# Side-chain replacements in a nanobody directed at a Jannaschia ASCH domain protein

The surface covered by the binder, a 113-residue nanobody (VHH), ran from a helix near the N-terminus of the target, an ASCH domain protein from Jannaschia, across several loops to helices later in the chain. It combined acidic, basic and nonpolar side chains with exposed backbone.

Target sequence: MTSLQEIVDANPEAETFRFGDDAARCDAILALVRSGRKTATCEAARHYGPRGDAWPEVGRRDVALDWDGTPALMVETVAVETRRWSEMDEAFVAAQGEFRDLAHWQKVYRPYFAATGGWSDDMKIMCETFRMVEDYAGKAP

Starting binder sequence: DVQLQASGGGSVQAGGSLRLSCVASQNFLDFFEVGWYRQVPGSQRERVALIVNSLTVVAGSVEGRFTISRDNAKNSIYLQMNNLKPEDSAVYYCRAISFFSYWGQGTQVTVSS

Backbone model:
């Protein structure tokens, strides 16, 4: 098993993160990435910038952790764009792999954005496409 | 809403020590990842040290010199910086991650040769 220390030593620019907001959702989302069904993610643009998280950059690799903090996957950013809420479409939502359709995505994300800084029809959303470049499952030393 | 306040920066001669503190407005037990980053003008923030769940990760450039710790009773994390070098001069930011990532405003560390 490759340790987090070994991974971050080899990848000094990599960020660590967890998908989802509980252990079960984290496991489910990791499975979607592993199967190739999830290749996109998004977040309100207001969380990025000099006073927040760094904007994703094409080619940057980051470490997805499982819920207990053990390295699960390495992902590489393939594309980054900004969309307004009103510009979200079925293709991007399908690439996120977690939603039935745009309406389902809206039903989940509107309350989420409202609770986490405000929702508006023209709010900007960071939209990232990525690929899995390493799967740490079963990679014991 | 989470507020992080970093402090403890200052000016010090090379070889000296400083201890940075970061206090959160809510319980640090709610964060699965906490850590310290630093930034020099014109560069991206770089990871200095993390606590992820129970694991500690320290950047190679500061290994053996910097120690991150957490005091849940004081709702704080610390960065003990020993044997400081001029290349350690930067603004140091604390970060905490639960559902969201939160950043402190930073504290300046200046190391003179």

All structures were predicted, and effects on binding were computed from them rather than measured. Residues are numbered sequentially along each chain, without an antibody numbering scheme. Each candidate carried one replacement in the template, the best design up to that point, and was compared with it.

## 1. E33F

In the presence of E33F, predicted binding appeared unaffected. Glu33, in the binder's CDR1, had hydrogen-bonded to target Thr16. Phenylalanine, which cannot make that bond, lay against target Ala24 and Ala28 in a different binding pose. The tie therefore compared different arrangements, and the template was kept.

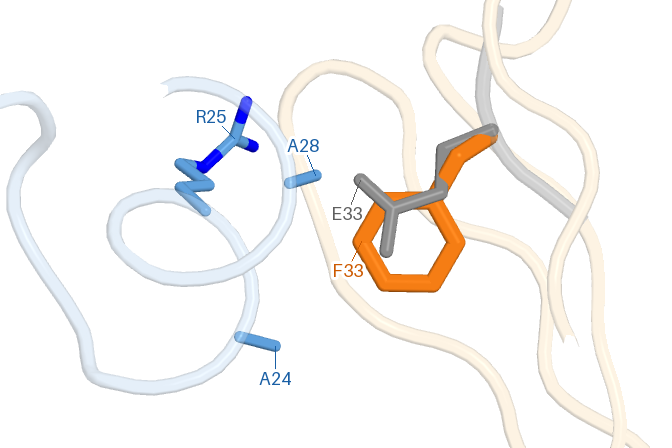
E33F near target Ala24, Arg25 and Ala28, with the earlier binder laid onto the new pose; old side chains are gray, new ones orange and target residues blue. Each close-up shows one of several predicted models, with close polar atoms joined by dashes; a bond that most other predictions lack is treated as absent in the text.

## 2. F32Q

For the binder carrying F32Q, the modelled association was strongly disfavored relative to the template. Phe32 of CDR1 had rested against target Arg18, whereas the glutamine variant could not be placed with confidence. A flat ring can lie along an arginine side chain, and a flexible amide was probably a poor substitute.

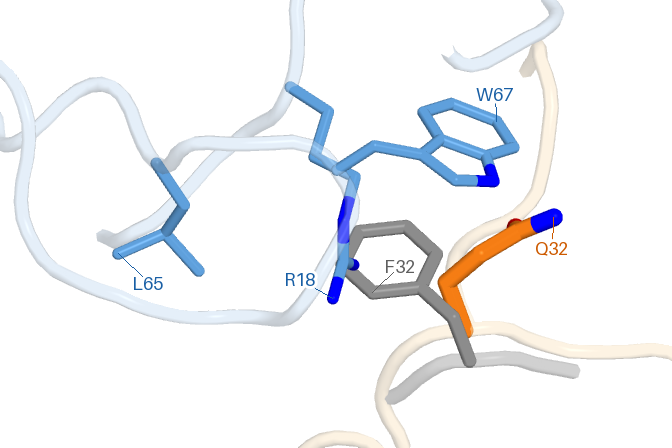
F32Q with target Arg18, Leu65 and Trp67.

## 3. R95H

When introduced into the binder, R95H severely impaired predicted binding. Arg95 of CDR3 had formed salt bridges with target Glu15 and Asp53, and no reliable pose emerged with histidine. Being shorter and mostly uncharged, histidine presumably could not engage these carboxylates in the same way.

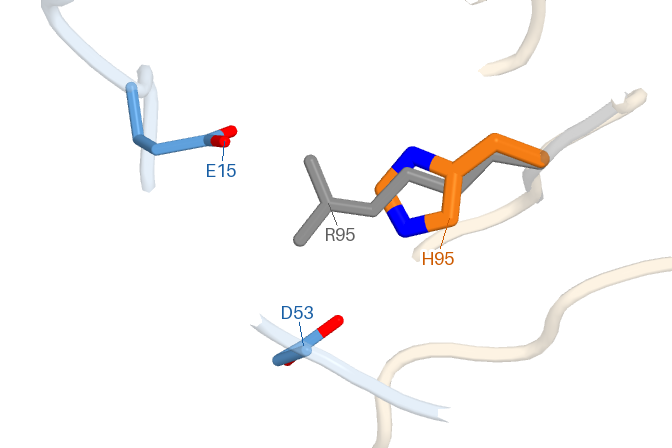
R95H laid onto the earlier design's pose, with target Glu15 and Asp53.

## 4. V58Y

The V58Y variant was expected to be about as able to bind as the template, which was kept. Val58, in the binder's CDR2, hydrogen-bonded to target Gln5 through its backbone, and tyrosine did likewise. Such a bond need not depend on the side chain.

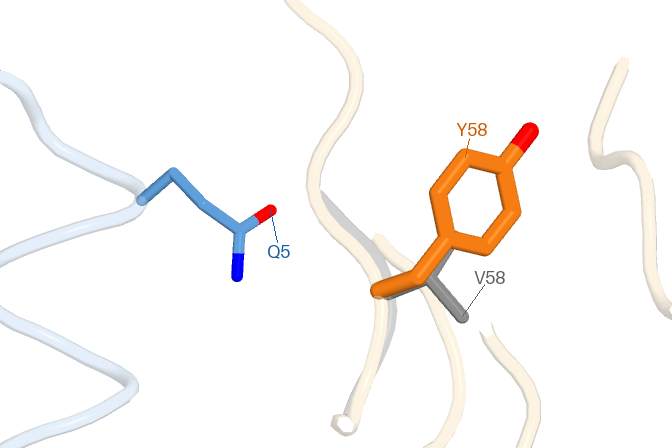
V58Y with target Gln5.

## 5. F32E

With F32E, computed binding went down sharply. The packing of binder Phe32 on target Arg18 gave way to a complex with no dependable pose. Although glutamate could in principle pair with arginine, it fared as glutamine had, suggesting that the ring mattered more than a complementary charge.

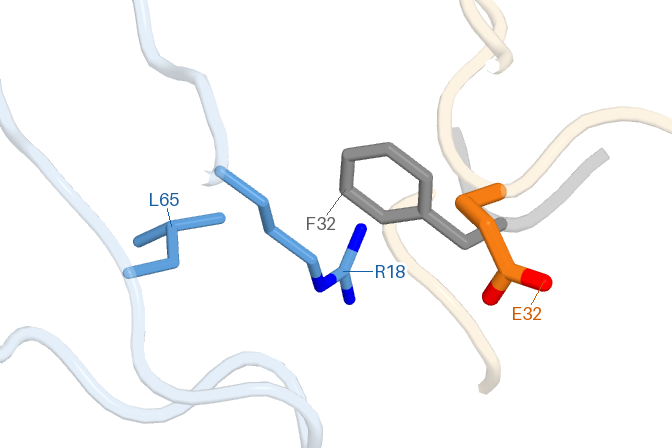
F32E with target Arg18 and Leu65.

## 6. V58N

The binder carrying V58N roughly matched the template in predicted binding and was not adopted. Asparagine preserved the backbone hydrogen bond to target Gln5. In this template, position 58 thus tolerated branched, aromatic and small polar side chains alike.

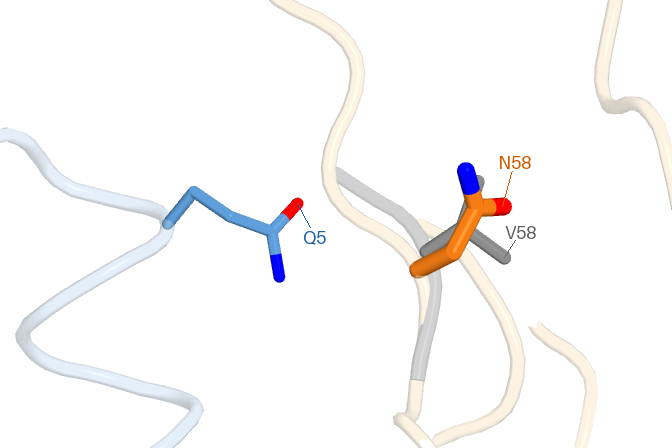
V58N with target Gln5.

## 7. R95Y

In the presence of R95Y, modelled binding appeared diminished. The salt bridges to target Glu15 and Asp53 were lost, the pose changed, and binder Tyr95 found no stable contact. Together with the histidine result, this pointed to a need for a long, positively charged side chain.

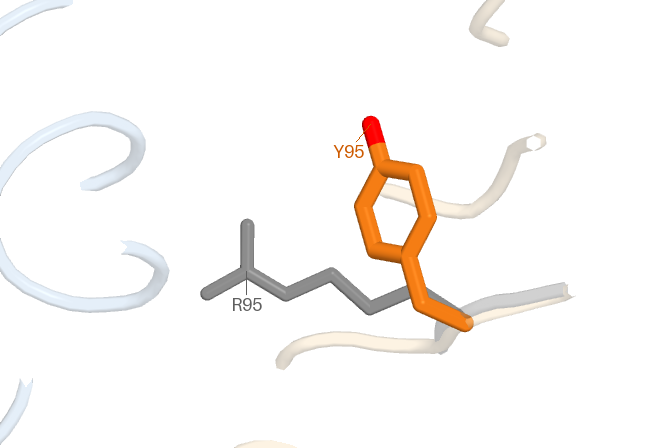
R95Y with the earlier binder laid onto the new pose, where no target residue is close enough to be drawn.

## 8. F99R

For the binder carrying F99R, the predicted association was favored over the template. Phe99 of CDR3 had packed against target Asp21 and Tyr112. Arginine still lay against Tyr112 and formed a salt bridge with Asp21, plausibly a better use of an acidic neighbor. Elsewhere, binder Arg47 gained a hydrogen bond to the backbone of target Asn11, while binder Phe100 lost contact with Tyr112. This candidate became the template.

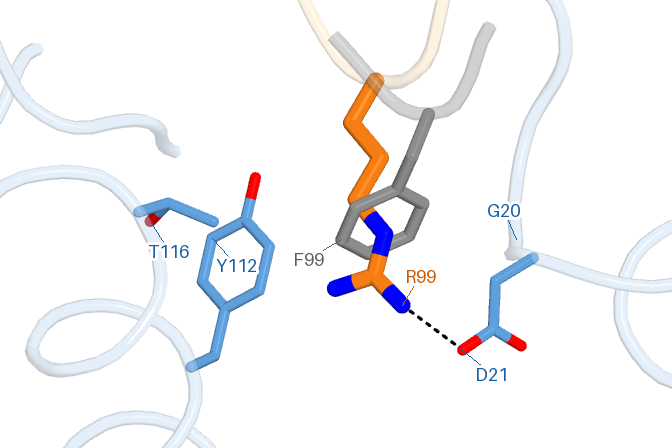
F99R with target Gly20, Asp21, Tyr112 and Thr116.

## 9. F100Y

When introduced into the new template, F100Y had essentially no effect on computed binding. At this CDR3 position, either ring packed against target His47 and Thr116. The added hydroxyl found no evident partner, and phenylalanine was retained.

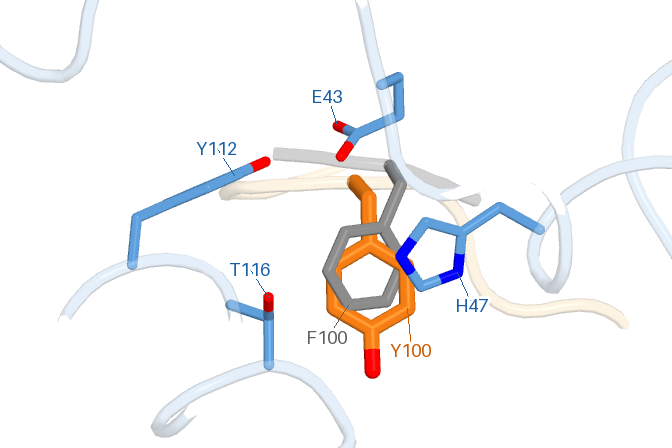
F100Y with target Glu43, His47, Tyr112 and Thr116.

## 10. F100D

The F100D variant was predicted to be less able to bind. Aspartate gave up the ring's packing on target His47 and Thr116 and placed a negative charge near target Glu43. Lost packing and repulsion may both have contributed.

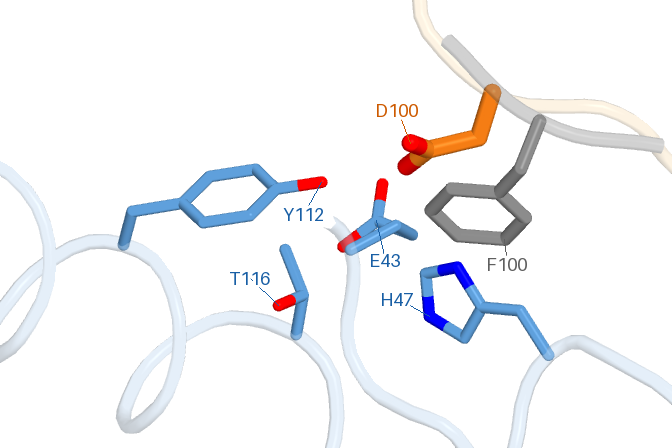
F100D with target Glu43, His47, Tyr112 and Thr116.

## 11. V58Y

With V58Y, now made alongside Arg99, predicted binding went up. The backbone hydrogen bond to target Gln5 was unchanged, and the gains lay elsewhere: binder Phe32 packed on target Asp68, and the backbone of binder Ser101 hydrogen-bonded to target Asp53. The contacts of Tyr58 itself did not explain why a previously neutral replacement helped here. The candidate became the template, carrying F99R and V58Y.

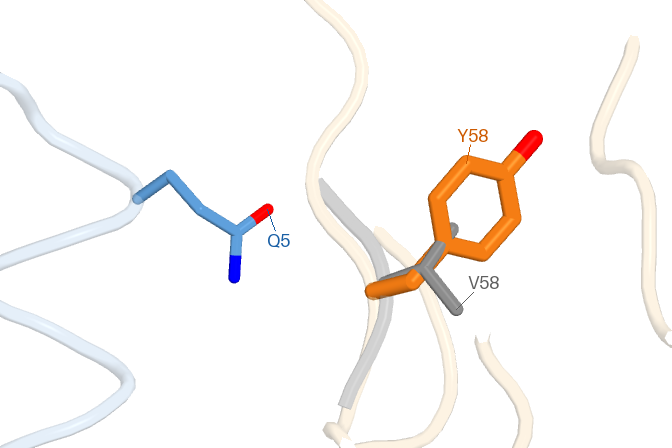
V58Y with target Gln5.

## 12. F32Y

The binder carrying F32Y was about level with the template in modelled binding and was not taken forward. Phe32 had packed on target Arg18, Asp68 and Gly69. Tyrosine kept only the Arg18 packing but added a hydrogen bond to that residue's backbone, while binder Ser101 lost its backbone bond to target Asp53. The tolerance of tyrosine, unlike glutamine or glutamate, supported a preference for an aromatic ring.

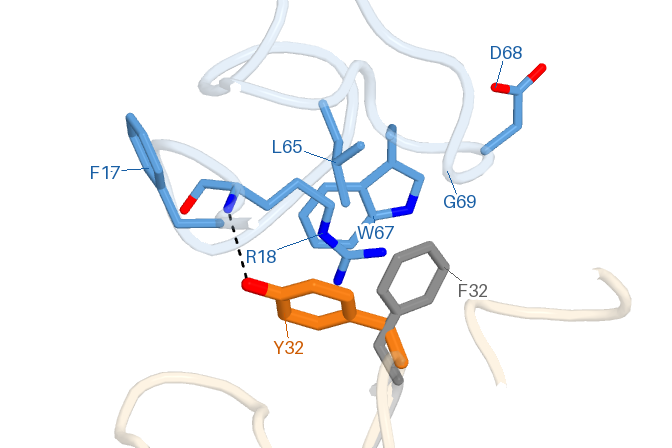
F32Y with target Phe17, Arg18, Leu65, Trp67, Asp68 and Gly69.

## 13. V52D

In the presence of V52D, computed binding appeared weakened. Val52 of CDR2 had packed against target Leu4, whereas aspartate formed a salt bridge with target Arg18. Binder Phe32 lost its contacts with target Asp68 and Gly69, and binder Ser101 its backbone bond to target Asp53. The new ion pair apparently did not repay these losses and that of the nonpolar contact.

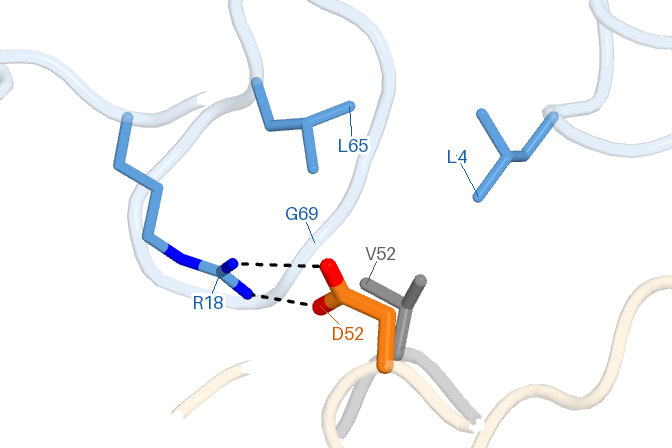
V52D with target Leu4, Arg18, Leu65 and Gly69.

## 14. R99M

For the binder carrying R99M, the predicted association was heavily disfavored. Methionine preserved the packing on target Tyr112, which binder Phe100 also regained, but could not form the salt bridge to target Asp21. The same Phe32 and Ser101 contacts were lost as with V52D. A long side chain without a charge seemed insufficient.

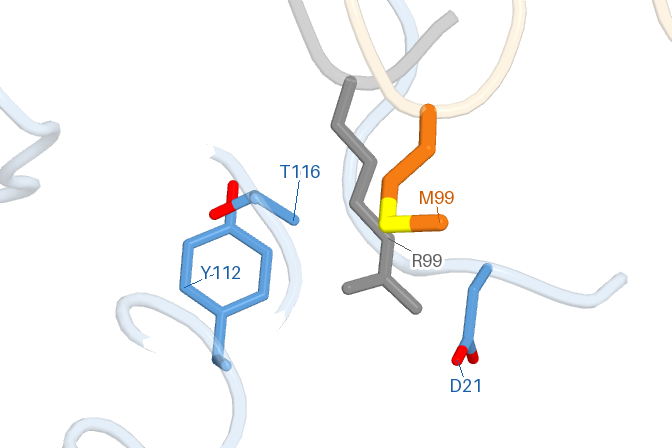
R99M with target Asp21, Tyr112 and Thr116.

## 15. R99Y

When introduced into the template, R99Y greatly impaired modelled binding. Tyrosine packed against target Gly20, Asp21 and Tyr112, but the salt bridge disappeared, as did the backbone bond from binder Ser101 to target Asp53. Arginine had now outperformed phenylalanine, methionine and tyrosine, which suggested that its charge counted for more than packing.

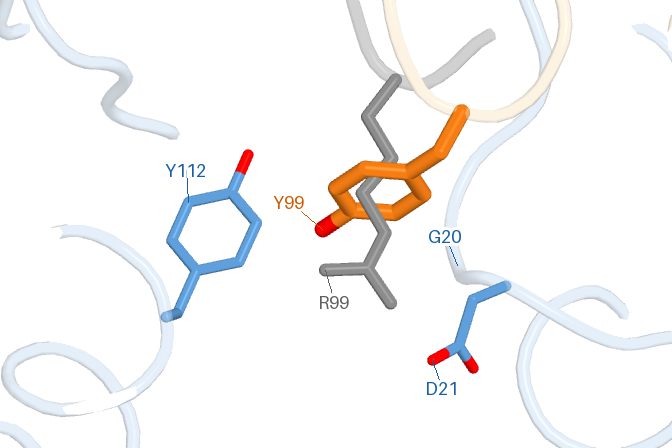
R99Y with target Gly20, Asp21 and Tyr112.

## 16. S101K

The S101K variant was expected to bind less well than the template. Ser101 of CDR3 had hydrogen-bonded to target Asp53 through both side chain and backbone; lysine instead formed salt bridges with Glu15 and Asp53. Binder Trp103 lost its bond to Asp53 while gaining contacts with target Arg51 and Gly52, and binder Phe32 left target Asp68 and Gly69. Because binder Arg95 already served these carboxylates, another cation may have added little while disturbing the hydrogen-bond network.

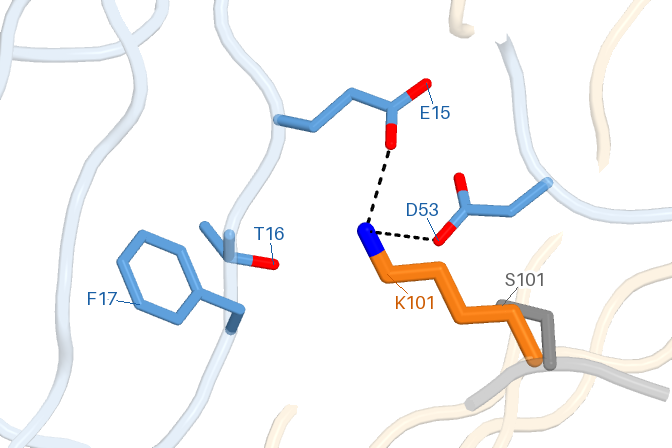
S101K with target Glu15, Thr16, Phe17 and Asp53.

## 17. E33Q

The binder carrying E33Q outperformed the template in predicted binding. Glutamine kept the packing and hydrogen bond that glutamate had made with target Thr16, and added a bond to the Thr16 backbone. An amide can donate as well as accept hydrogen bonds, and removing a negative charge near target Glu15 may also have helped. The replacement was retained.

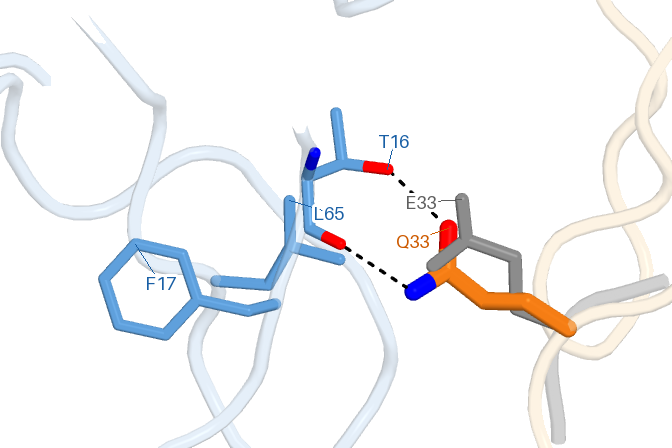
E33Q with target Thr16, Phe17 and Leu65.

## The final design and the preferences of the target

The best design carried E33Q, V58Y and F99R. Its predicted binding was far better than that of the starting binder, and its interface was modelled with confidence.

Final binder sequence: DVQLQASGGGSVQAGGSLRLSCVASQNFLDFFQVGWYRQVPGSQRERVALIVNSLTVYAGSVEGRFTISRDNAKNSIYLQMNNLKPEDSAVYYCRAISRFSYWGQGTQVTVSS

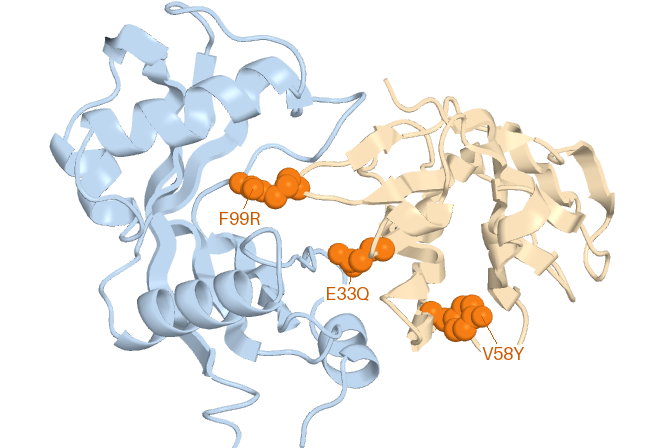
The final complex, with the target pale blue, the binder pale orange and the side chains that differ from the start as orange spheres.

The predictions favored arginine at binder position 95, paired with target Glu15 and Asp53, and an aromatic ring at position 32, against target Arg18. They also favored arginine at position 99, beside target Asp21 and Tyr112. Only its Tyr112 packing persisted in the final model, so the salt bridge remained a tentative explanation.

Elsewhere on the binder, the models preferred glutamine at 33 for target Thr16, valine at 52 for Leu4, an aromatic ring at 100 for His47 and Thr116, and serine at 101 for Asp53. Tyrosine at 58 helped only in the template containing Arg99. Binder Arg45, Arg47, Asn53, Val57, Trp103 and Gln105 also contacted the target but were never varied.

The predictions argued against uncharged residues at 95 and 99, glutamine or glutamate at 32, aspartate at 52 or 100, and lysine at 101. A new salt bridge was not favored where it came at the expense of existing packing or hydrogen bonds.